# Pairing a minibinder with the strand edges of an aldo/keto reductase

An exposed β-strand edge poses a chemical problem: its backbone amides and carbonyls give up water only for well-aligned hydrogen bonds, while the side chains on either face must suit their own surroundings. This site on a bacterial aldo/keto reductase offered two such edges, amid a mix of hydrophobic and acidic residues. All structures and binding effects described here were computed, not measured.

Target sequence: ALGLGTWPMKDEEAERAVRAALETGYRLIDTATNYRNETGVGRGVASAGLPREEIVVTTKLPGRHHGYEETLASFEESRRRLDLAYVDLYLIHWPLPRVDKYVDSWRAMIKLRESGLVRSIGVSNFTPEHIERLERETGVLPSVNQIELHPLFPQDELRA

Starting 65-residue minibinder: MTIRENYERLLRLARRLAARVYRWLAALDPEHAGRYRIRFLFFGLADPEPRVRAVVDPPRPEDDQ

The two are predicted to dock like this:
Amino acid sequence: ALGLGTWPMKDEEAERAVRAALETGYRLIDTATNYRNETGVGRGVASAGLPREEIVVTTKLPGRHHGYEETLASFEESRRRLDLAYVDLYLIHWPLPRVDKYVDSWRAMIKLRESGLVRSIGVSNFTPEHIERLERETGVLPSVNQIELHPLFPQDELRA
Amino acid sequence: MTIRENYERLLRLARRLAARVYRWLAALDPEHAGRYRIRFLFFGLADPEPRVRAVVDPPRPEDDQ
């Protein structure tokens, strides 16, 4: 079954698309702070008439908010825009290795999972080396790594 | 299996899934064929049976290529 991605929808479009997708049988909805549509996604989820636990909602931490305290604050902003008591999957959107704060963000994500505010934690656009570092420094592997694959070009190698 | 080995195995699975999803989208929406963005969630990087799932964004407008 496919998940619904919401880039680059705005709030109103995202609300309609999310509601329609859930009514059609989608159960995975993907957004991010940087998509600037979390409020719309949340409204779509709320209006679908489904039990909350049947819907998997994903959002993502933007690079500008890497850091332990910064991640906690950014998550709370996302949660409030989504208007959800919890998020199912929270991802570090990009590793940004030159900034070198993604392990700090990961420690915050571990805290969020332990608190019950996030069910699963993961990453996006990470290489095996980035993921190995998370395990080495924290003891916790991500549940998910999300990557983009384009049908005409192997563009993921340009980002590694 | 190591993290790297599972990662590479999941990439191969994701590429096969991508081909199926793009063919399906092209049949349903031929006007926008090739303009869909698909992201793949690689689950269970340390698990013996890792899985992949696709997420599809709306089609992008014709780009500037």

The binder's first strand paired with target N145, I147 and L149, and its second with target G3 and G5. Its first helix lay against the target helix bearing P128 and I131. Mutations always refer to the binder.

## 1. Y22W/A33L

This mutant was predicted to bind better than the start and became the best design so far. In the first helix, W22 kept the tyrosine's contact with target P151, and its broader ring may have covered the proline more fully. Loop position 33 made no lasting target contact as either residue. Binder L45 also gained contacts with target P142 and N145, so the source of the benefit was uncertain.

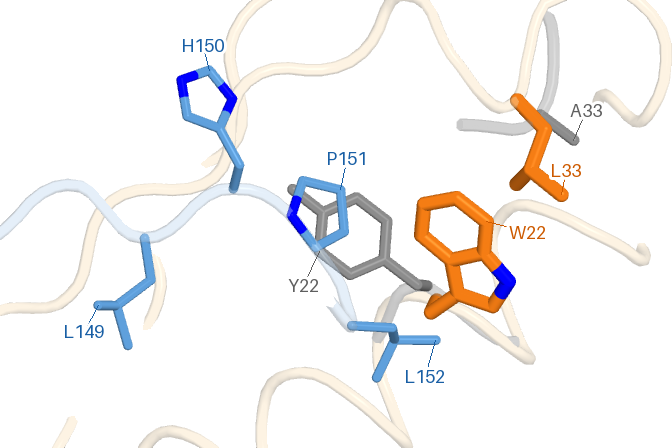
Y22W/A33L with target L149, H150 and P151, showing old side chains in gray, new ones in orange and target residues in blue. Dashes in these pictures mark polar contacts in a single prediction; the text follows the consensus of the predictions, so the two can differ.

## 2. I3L/R39E/V55L

These mutations were predicted to be very harmful and were dropped. On the first strand, R39 had formed a salt bridge with target D30, whereas E39 put a negative charge beside that carboxylate, a likely source of repulsion. In the helix, L3 lost the isoleucine's contacts with target E132 and L141. L55 touched the same residues as valine.

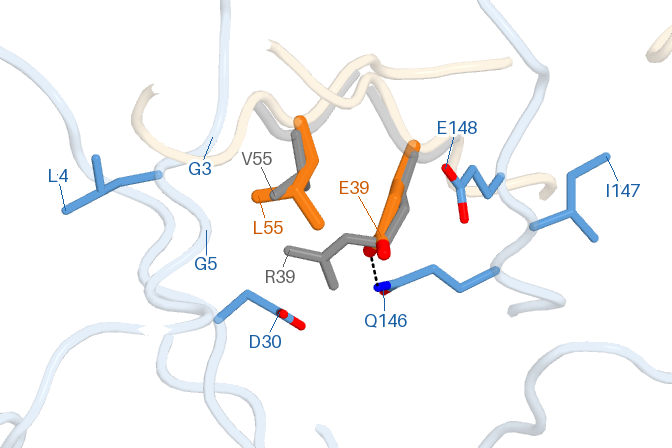
R39E and V55L with target G3, D30, Q146 and E148.

## 3. R39S/F40I/F42M/P61E

Together these were predicted to stabilize the complex, giving the new best design so far. S39 gave up the salt bridge to target D30 but also removed a positive charge near target K60, so the arginine may have been a mixed blessing. I40 and M42 preserved the strand pairing and hydrophobic contacts with target L149 and I147, respectively. E61 made no persistent contact, while binder Y7 gained a hydrogen bond to target N145. No single mutation could be credited.

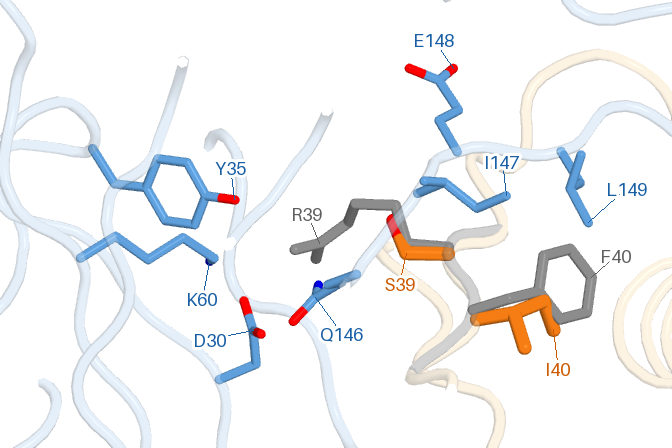
R39S and F40I with target D30, K60, Q146, I147 and L149.

## 4. A14S/A54N

This pair was expected to reduce affinity sharply and was not kept. Helix position 14 only grazed target L149 either way. On the second strand, N54 retained the backbone bond to target G3 and added contact with L2, but neighboring R53 lost its hydrogen bond to target A1. The larger, polar side chain may have disturbed this end of the strand.

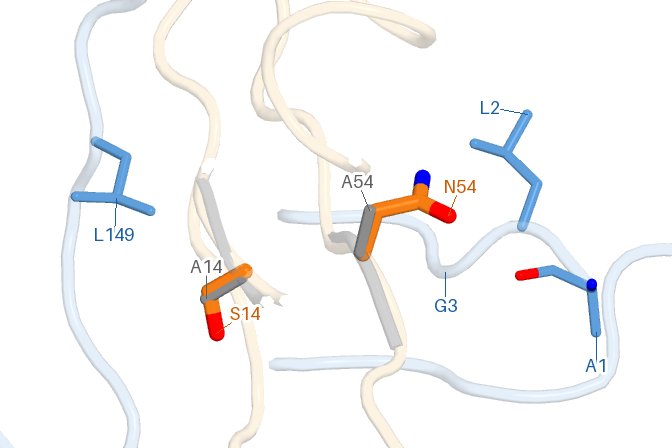
A54N and A14S with target A1, L2, G3 and L149.

## 5. A14L/V55S

Much worse binding was predicted here, and both mutations were discarded. L14 made fuller contact with target L149 than alanine had, but S55 lost the valine's contact with target D30. Serine is smaller and favors strands less than valine, which may have loosened the pairing. Either mutation could have been responsible.

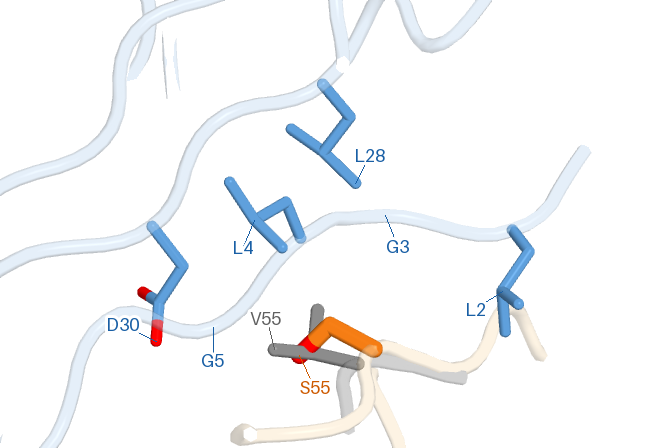
V55S with target G3, G5, L28 and D30.

## 6. R37Q/I40M

The mutant was predicted to bind worse and was set aside. Q37, on the first strand, formed a hydrogen bond with target E148 but lost the arginine's contacts with target W7 and Y35. M40 kept the isoleucine's contacts, though a flexible, unbranched side chain may have supported the strand less well.

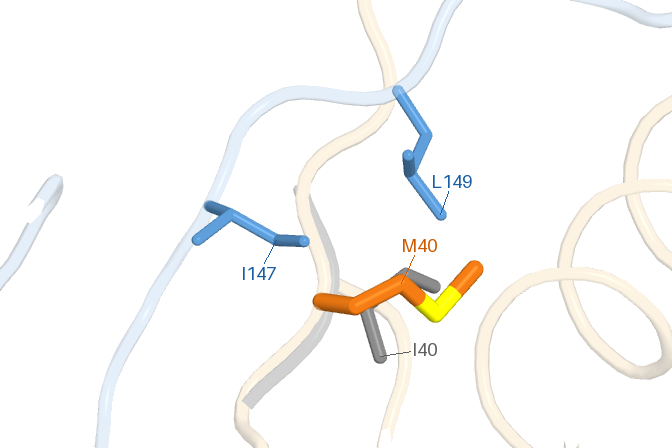
I40M with target I147 and L149.

## 7. W22R/S39R/L45W/D57E

This combination was predicted to destabilize the complex severely and was rejected. R22 lost the tryptophan's contact with target H150, and R39 returned beside target K60 without recovering its salt bridge. In the loop after the first strand, W45 traded contact with target V144 for a hydrogen bond to the P142 backbone. E57 lost a hydrogen bond to the backbone of target T6 and brought its charge near D30. Several liabilities probably added up.

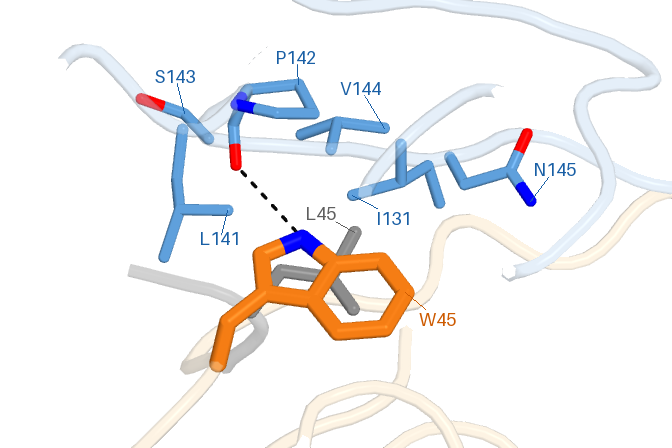
L45W with target I131, P142, V144 and N145.

## 8. A19F/R37Y/M42F/L45Y

These mutations were predicted to be strongly harmful, leaving the best design so far unchanged. F19 stayed off the target, Y37 lost target W7 and Y35, and F42 added contact with target N145. Y45 kept target I131 but lost V144 and N145. Binder Y7 also lost its hydrogen bonds and its contact with I131, suggesting that the added aromatic bulk displaced it.

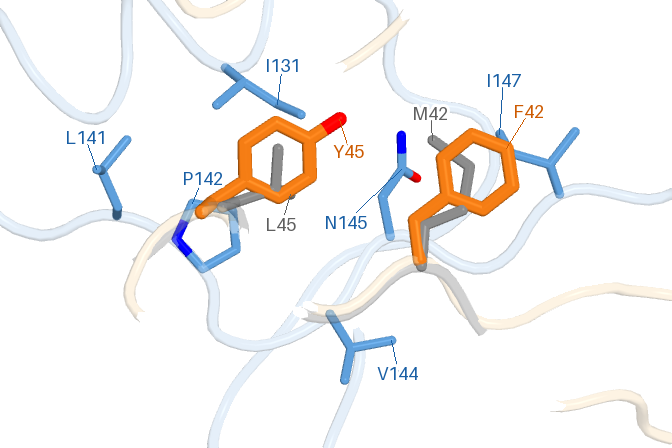
L45Y and M42F with target I131, V144, N145 and I147.

## 9. R53E/V55E

Adding these acids to the second strand was expected to reduce affinity, and neither was retained. E53 lost the hydrogen bond to target A1 and only brushed L28. E55 gained contact with L28 and a hydrogen bond to target Q146, but sat near D30, where repulsion plausibly outweighed those gains.

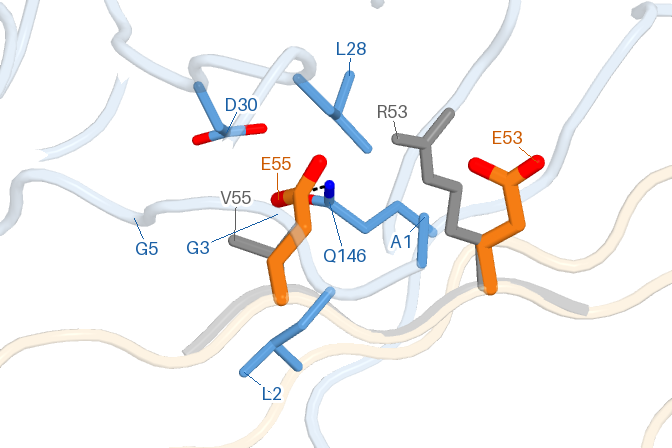
V55E and R53E with target A1, L28, D30 and Q146.

## 10. R37N/M42Q/R53M

The prediction was for worse binding, so this mutant was dropped. N37 touched target E148 but no longer W7 or Y35. Q42 formed a side-chain hydrogen bond with target N145 while binder Y7 lost its own, perhaps a mere exchange of partners. M53 lay against target A1, L2 and L28 but could not replace the arginine's hydrogen bond.

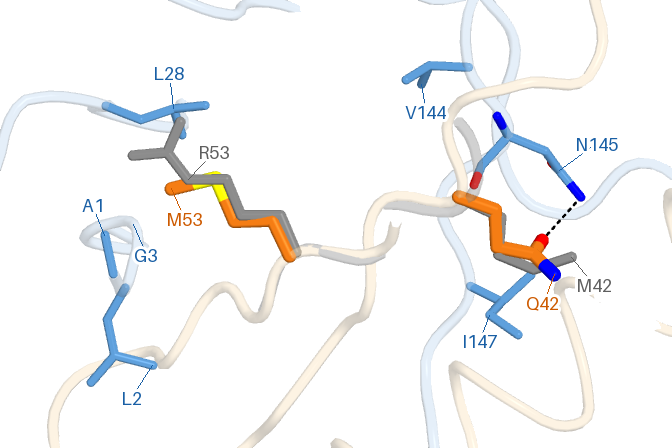
M42Q and R53M with target A1, L28, N145 and I147.

## 11. R53W/A54V

This pair was predicted to destabilize the complex greatly and was not carried forward. W53 touched target A1 and L28 without the arginine's hydrogen bond. V54 added a backbone bond to A1 and contact with L2, yet binder V55 lost contact with target G3. The extra bulk may have shifted how the strand sat.

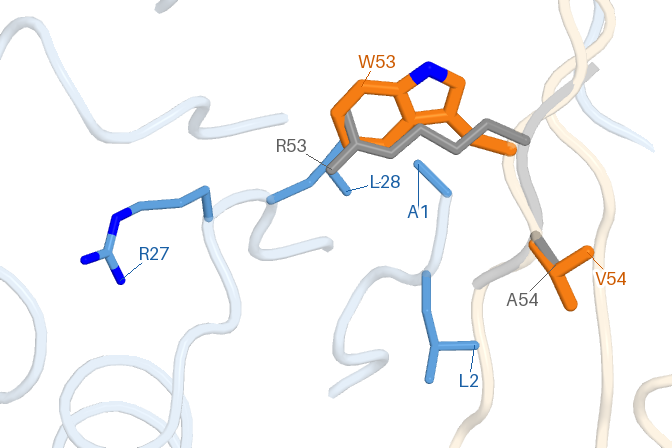
R53W and A54V with target A1, L2 and L28.

## 12. R4M/R37E/L45N

Predicted to be harmful, these mutations were also discarded. M4 lost the helix's salt bridge to target E129, and E37 placed like charge beside target E148. N45 reached target L141 and bonded to the P142 backbone but left I131, V144 and N145. A small amide was probably a poor match for that largely hydrophobic patch.

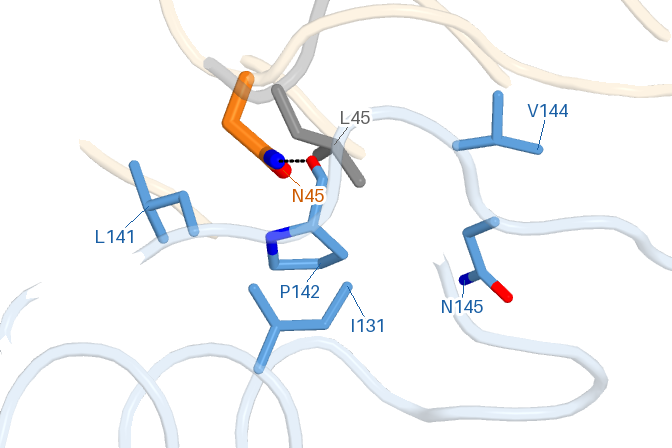
L45N with target I131, L141, P142, V144 and N145.

## 13. I3L/I38P/S39M/L41N

This mutant was predicted to bind far worse and was abandoned. The binder shifted on the target, and L3 lost contact with target E135. P38 kept a backbone bond to target L149, M39 added contacts with I147 and E148, and N41 formed a hydrogen bond with Q146. Proline and asparagine are poor strand formers, however, and may have distorted the first strand.

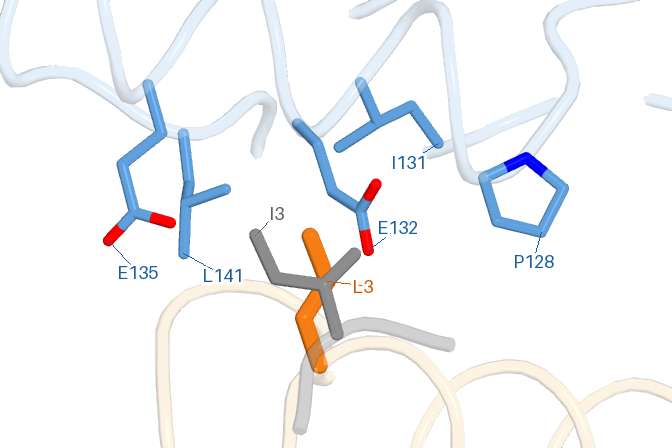
I3L with target I131, E132, E135 and L141.

## 14. S39E/I40M/F43K/R53H

A steep reduction in affinity was expected, and none of these mutations was kept. E39 again sat near target D30, and M40 kept the isoleucine's contacts. K43 replaced an aromatic ring with a charged side chain against hydrophobic target V144. H53 lost the hydrogen bond to target A1 and the contact with L28. Repulsion and poorer packing probably both contributed.

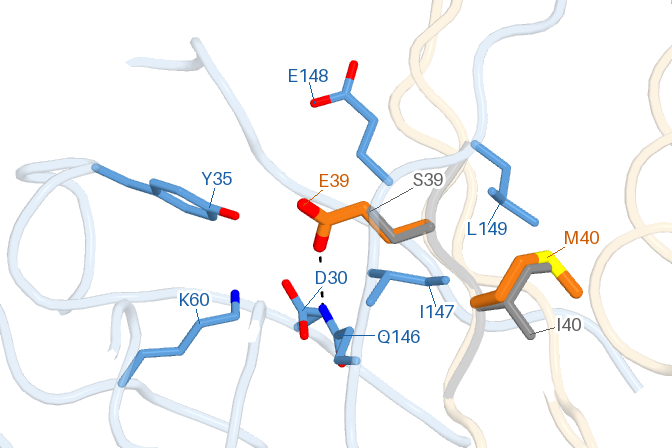
S39E and I40M with target D30, Q146, I147 and L149.

## 15. I38V/L45F/R60S

These mutations were predicted to be helpful and gave the new best design so far. V38 preserved the backbone bond to target L149. F45 lay against target I131 and N145, giving up V144, while adjacent A46 gained a backbone bond to target P142. In the tail, where R60 had made no lasting contact, S60 touched target P8 and formed a hydrogen bond with E13, as did the backbone of binder E61. Either region could have supplied the gain.

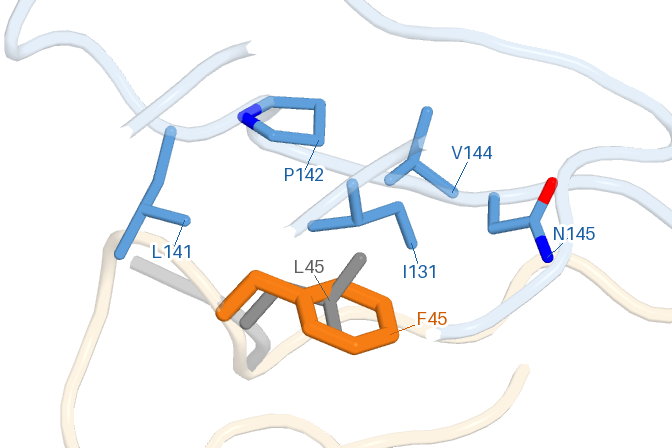
L45F with target I131, P142, V144 and N145.

## 16. Y7F/V56I

This pair was predicted to be harmless but brought no gain, so it was not adopted. F7 lost the hydrogen bonds to target F126 and N145 while its ring stayed against T127, P128 and I131. I56 reproduced the valine's contacts. Unless the mutations offset each other, the tyrosine's hydroxyl contributed little.

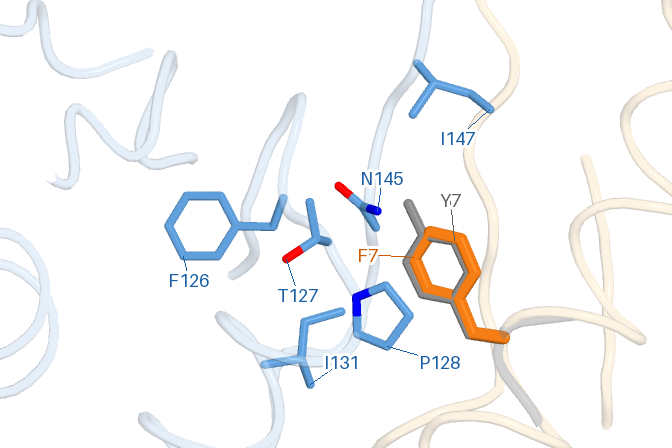
Y7F with target F126, T127, P128, I131 and N145.

## 17. R4H/R37I

Binding was predicted to be about unchanged, and the best design so far stood. H4 kept contact with target P128 but lost the salt bridge to E129. I37 lost target W7 and touched E148 without the salt bridge R37 had made in this background. Those ion pairs therefore seemed dispensable, and the earlier losses involving position 37 may have owed much to accompanying mutations.

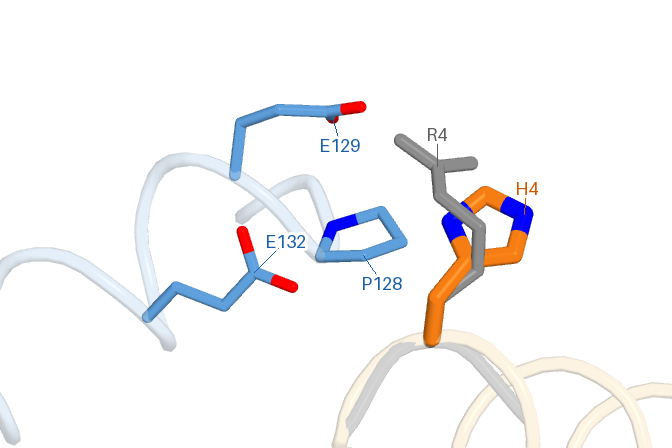
R4H with target P128, E129 and E132.

## 18. F45L/A54R

This mutant was predicted to bind much worse and was rejected. L45 kept target I131 but lost N145, and binder A46 lost its bond to target P142. R54 kept the pairing with target G3, while binder R53 lost its bond to A1 and binder W24 lost contact with L2. Because leucine had served at position 45 in earlier best designs, A54R was the likelier main cause.

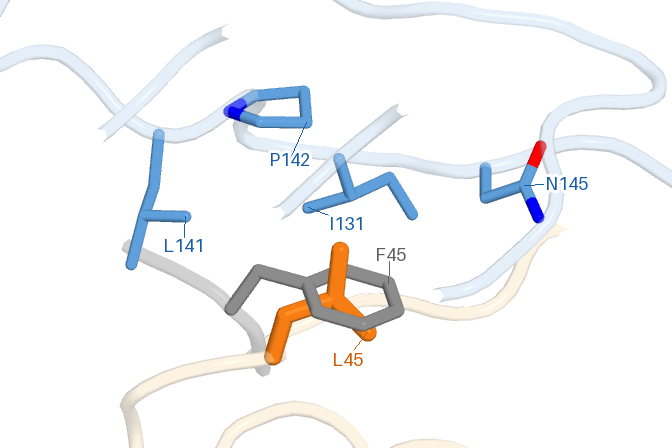
F45L with target I131, L141, P142 and N145.

## What this target wants from a binder

The best design overall was mutant 15, carrying Y22W/A33L/I38V/R39S/F40I/F42M/L45F/R60S/P61E. It was predicted to bind far better than the start, with a confidently modelled interface.

Final sequence: MTIRENYERLLRLARRLAARVWRWLAALDPEHLGRYRVSILMFGFADPEPRVRAVVDPPSEEDDQ

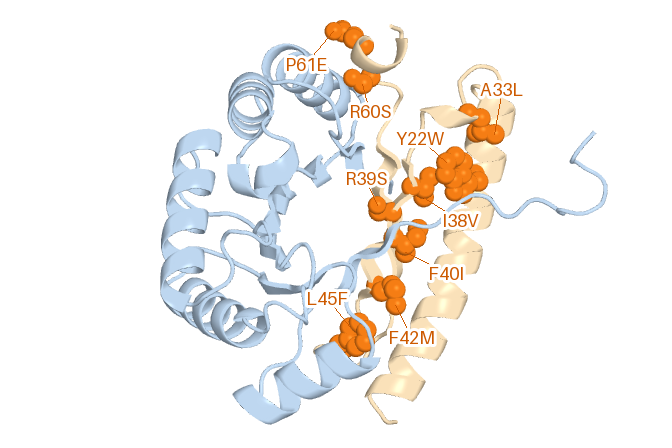
The whole final complex, with the target in pale blue, the binder in pale orange and side chains that differ from the start as orange spheres.

The predictions favored preserving both strand pairings: binder V38, I40 and M42 with target L149, I147 and N145, and binder A54 and V56 with target G3 and G5. The first strand did best with mostly hydrophobic side chains, including L41 and F43 against target V144, and a small, neutral serine at 39. The second did best with R53, A54 and V55, and every mutant replacing one of them fared worse.

Around the strands, the predictions favored I3 and an aromatic residue at 7 against the target helix, W22 over target P151, and phenylalanine at 45 against target I131. S60 helped the modelled tail reach target E13. The hydroxyl of Y7 and the salt bridges of R4 and R37 appeared optional.

The predictions disfavored acids near target D30, from binder positions 39, 55 or 57, as well as larger residues at 14 or 54 and poor strand formers in the paired segments. Since every mutant combined several mutations, these preferences remain inferences about individual positions.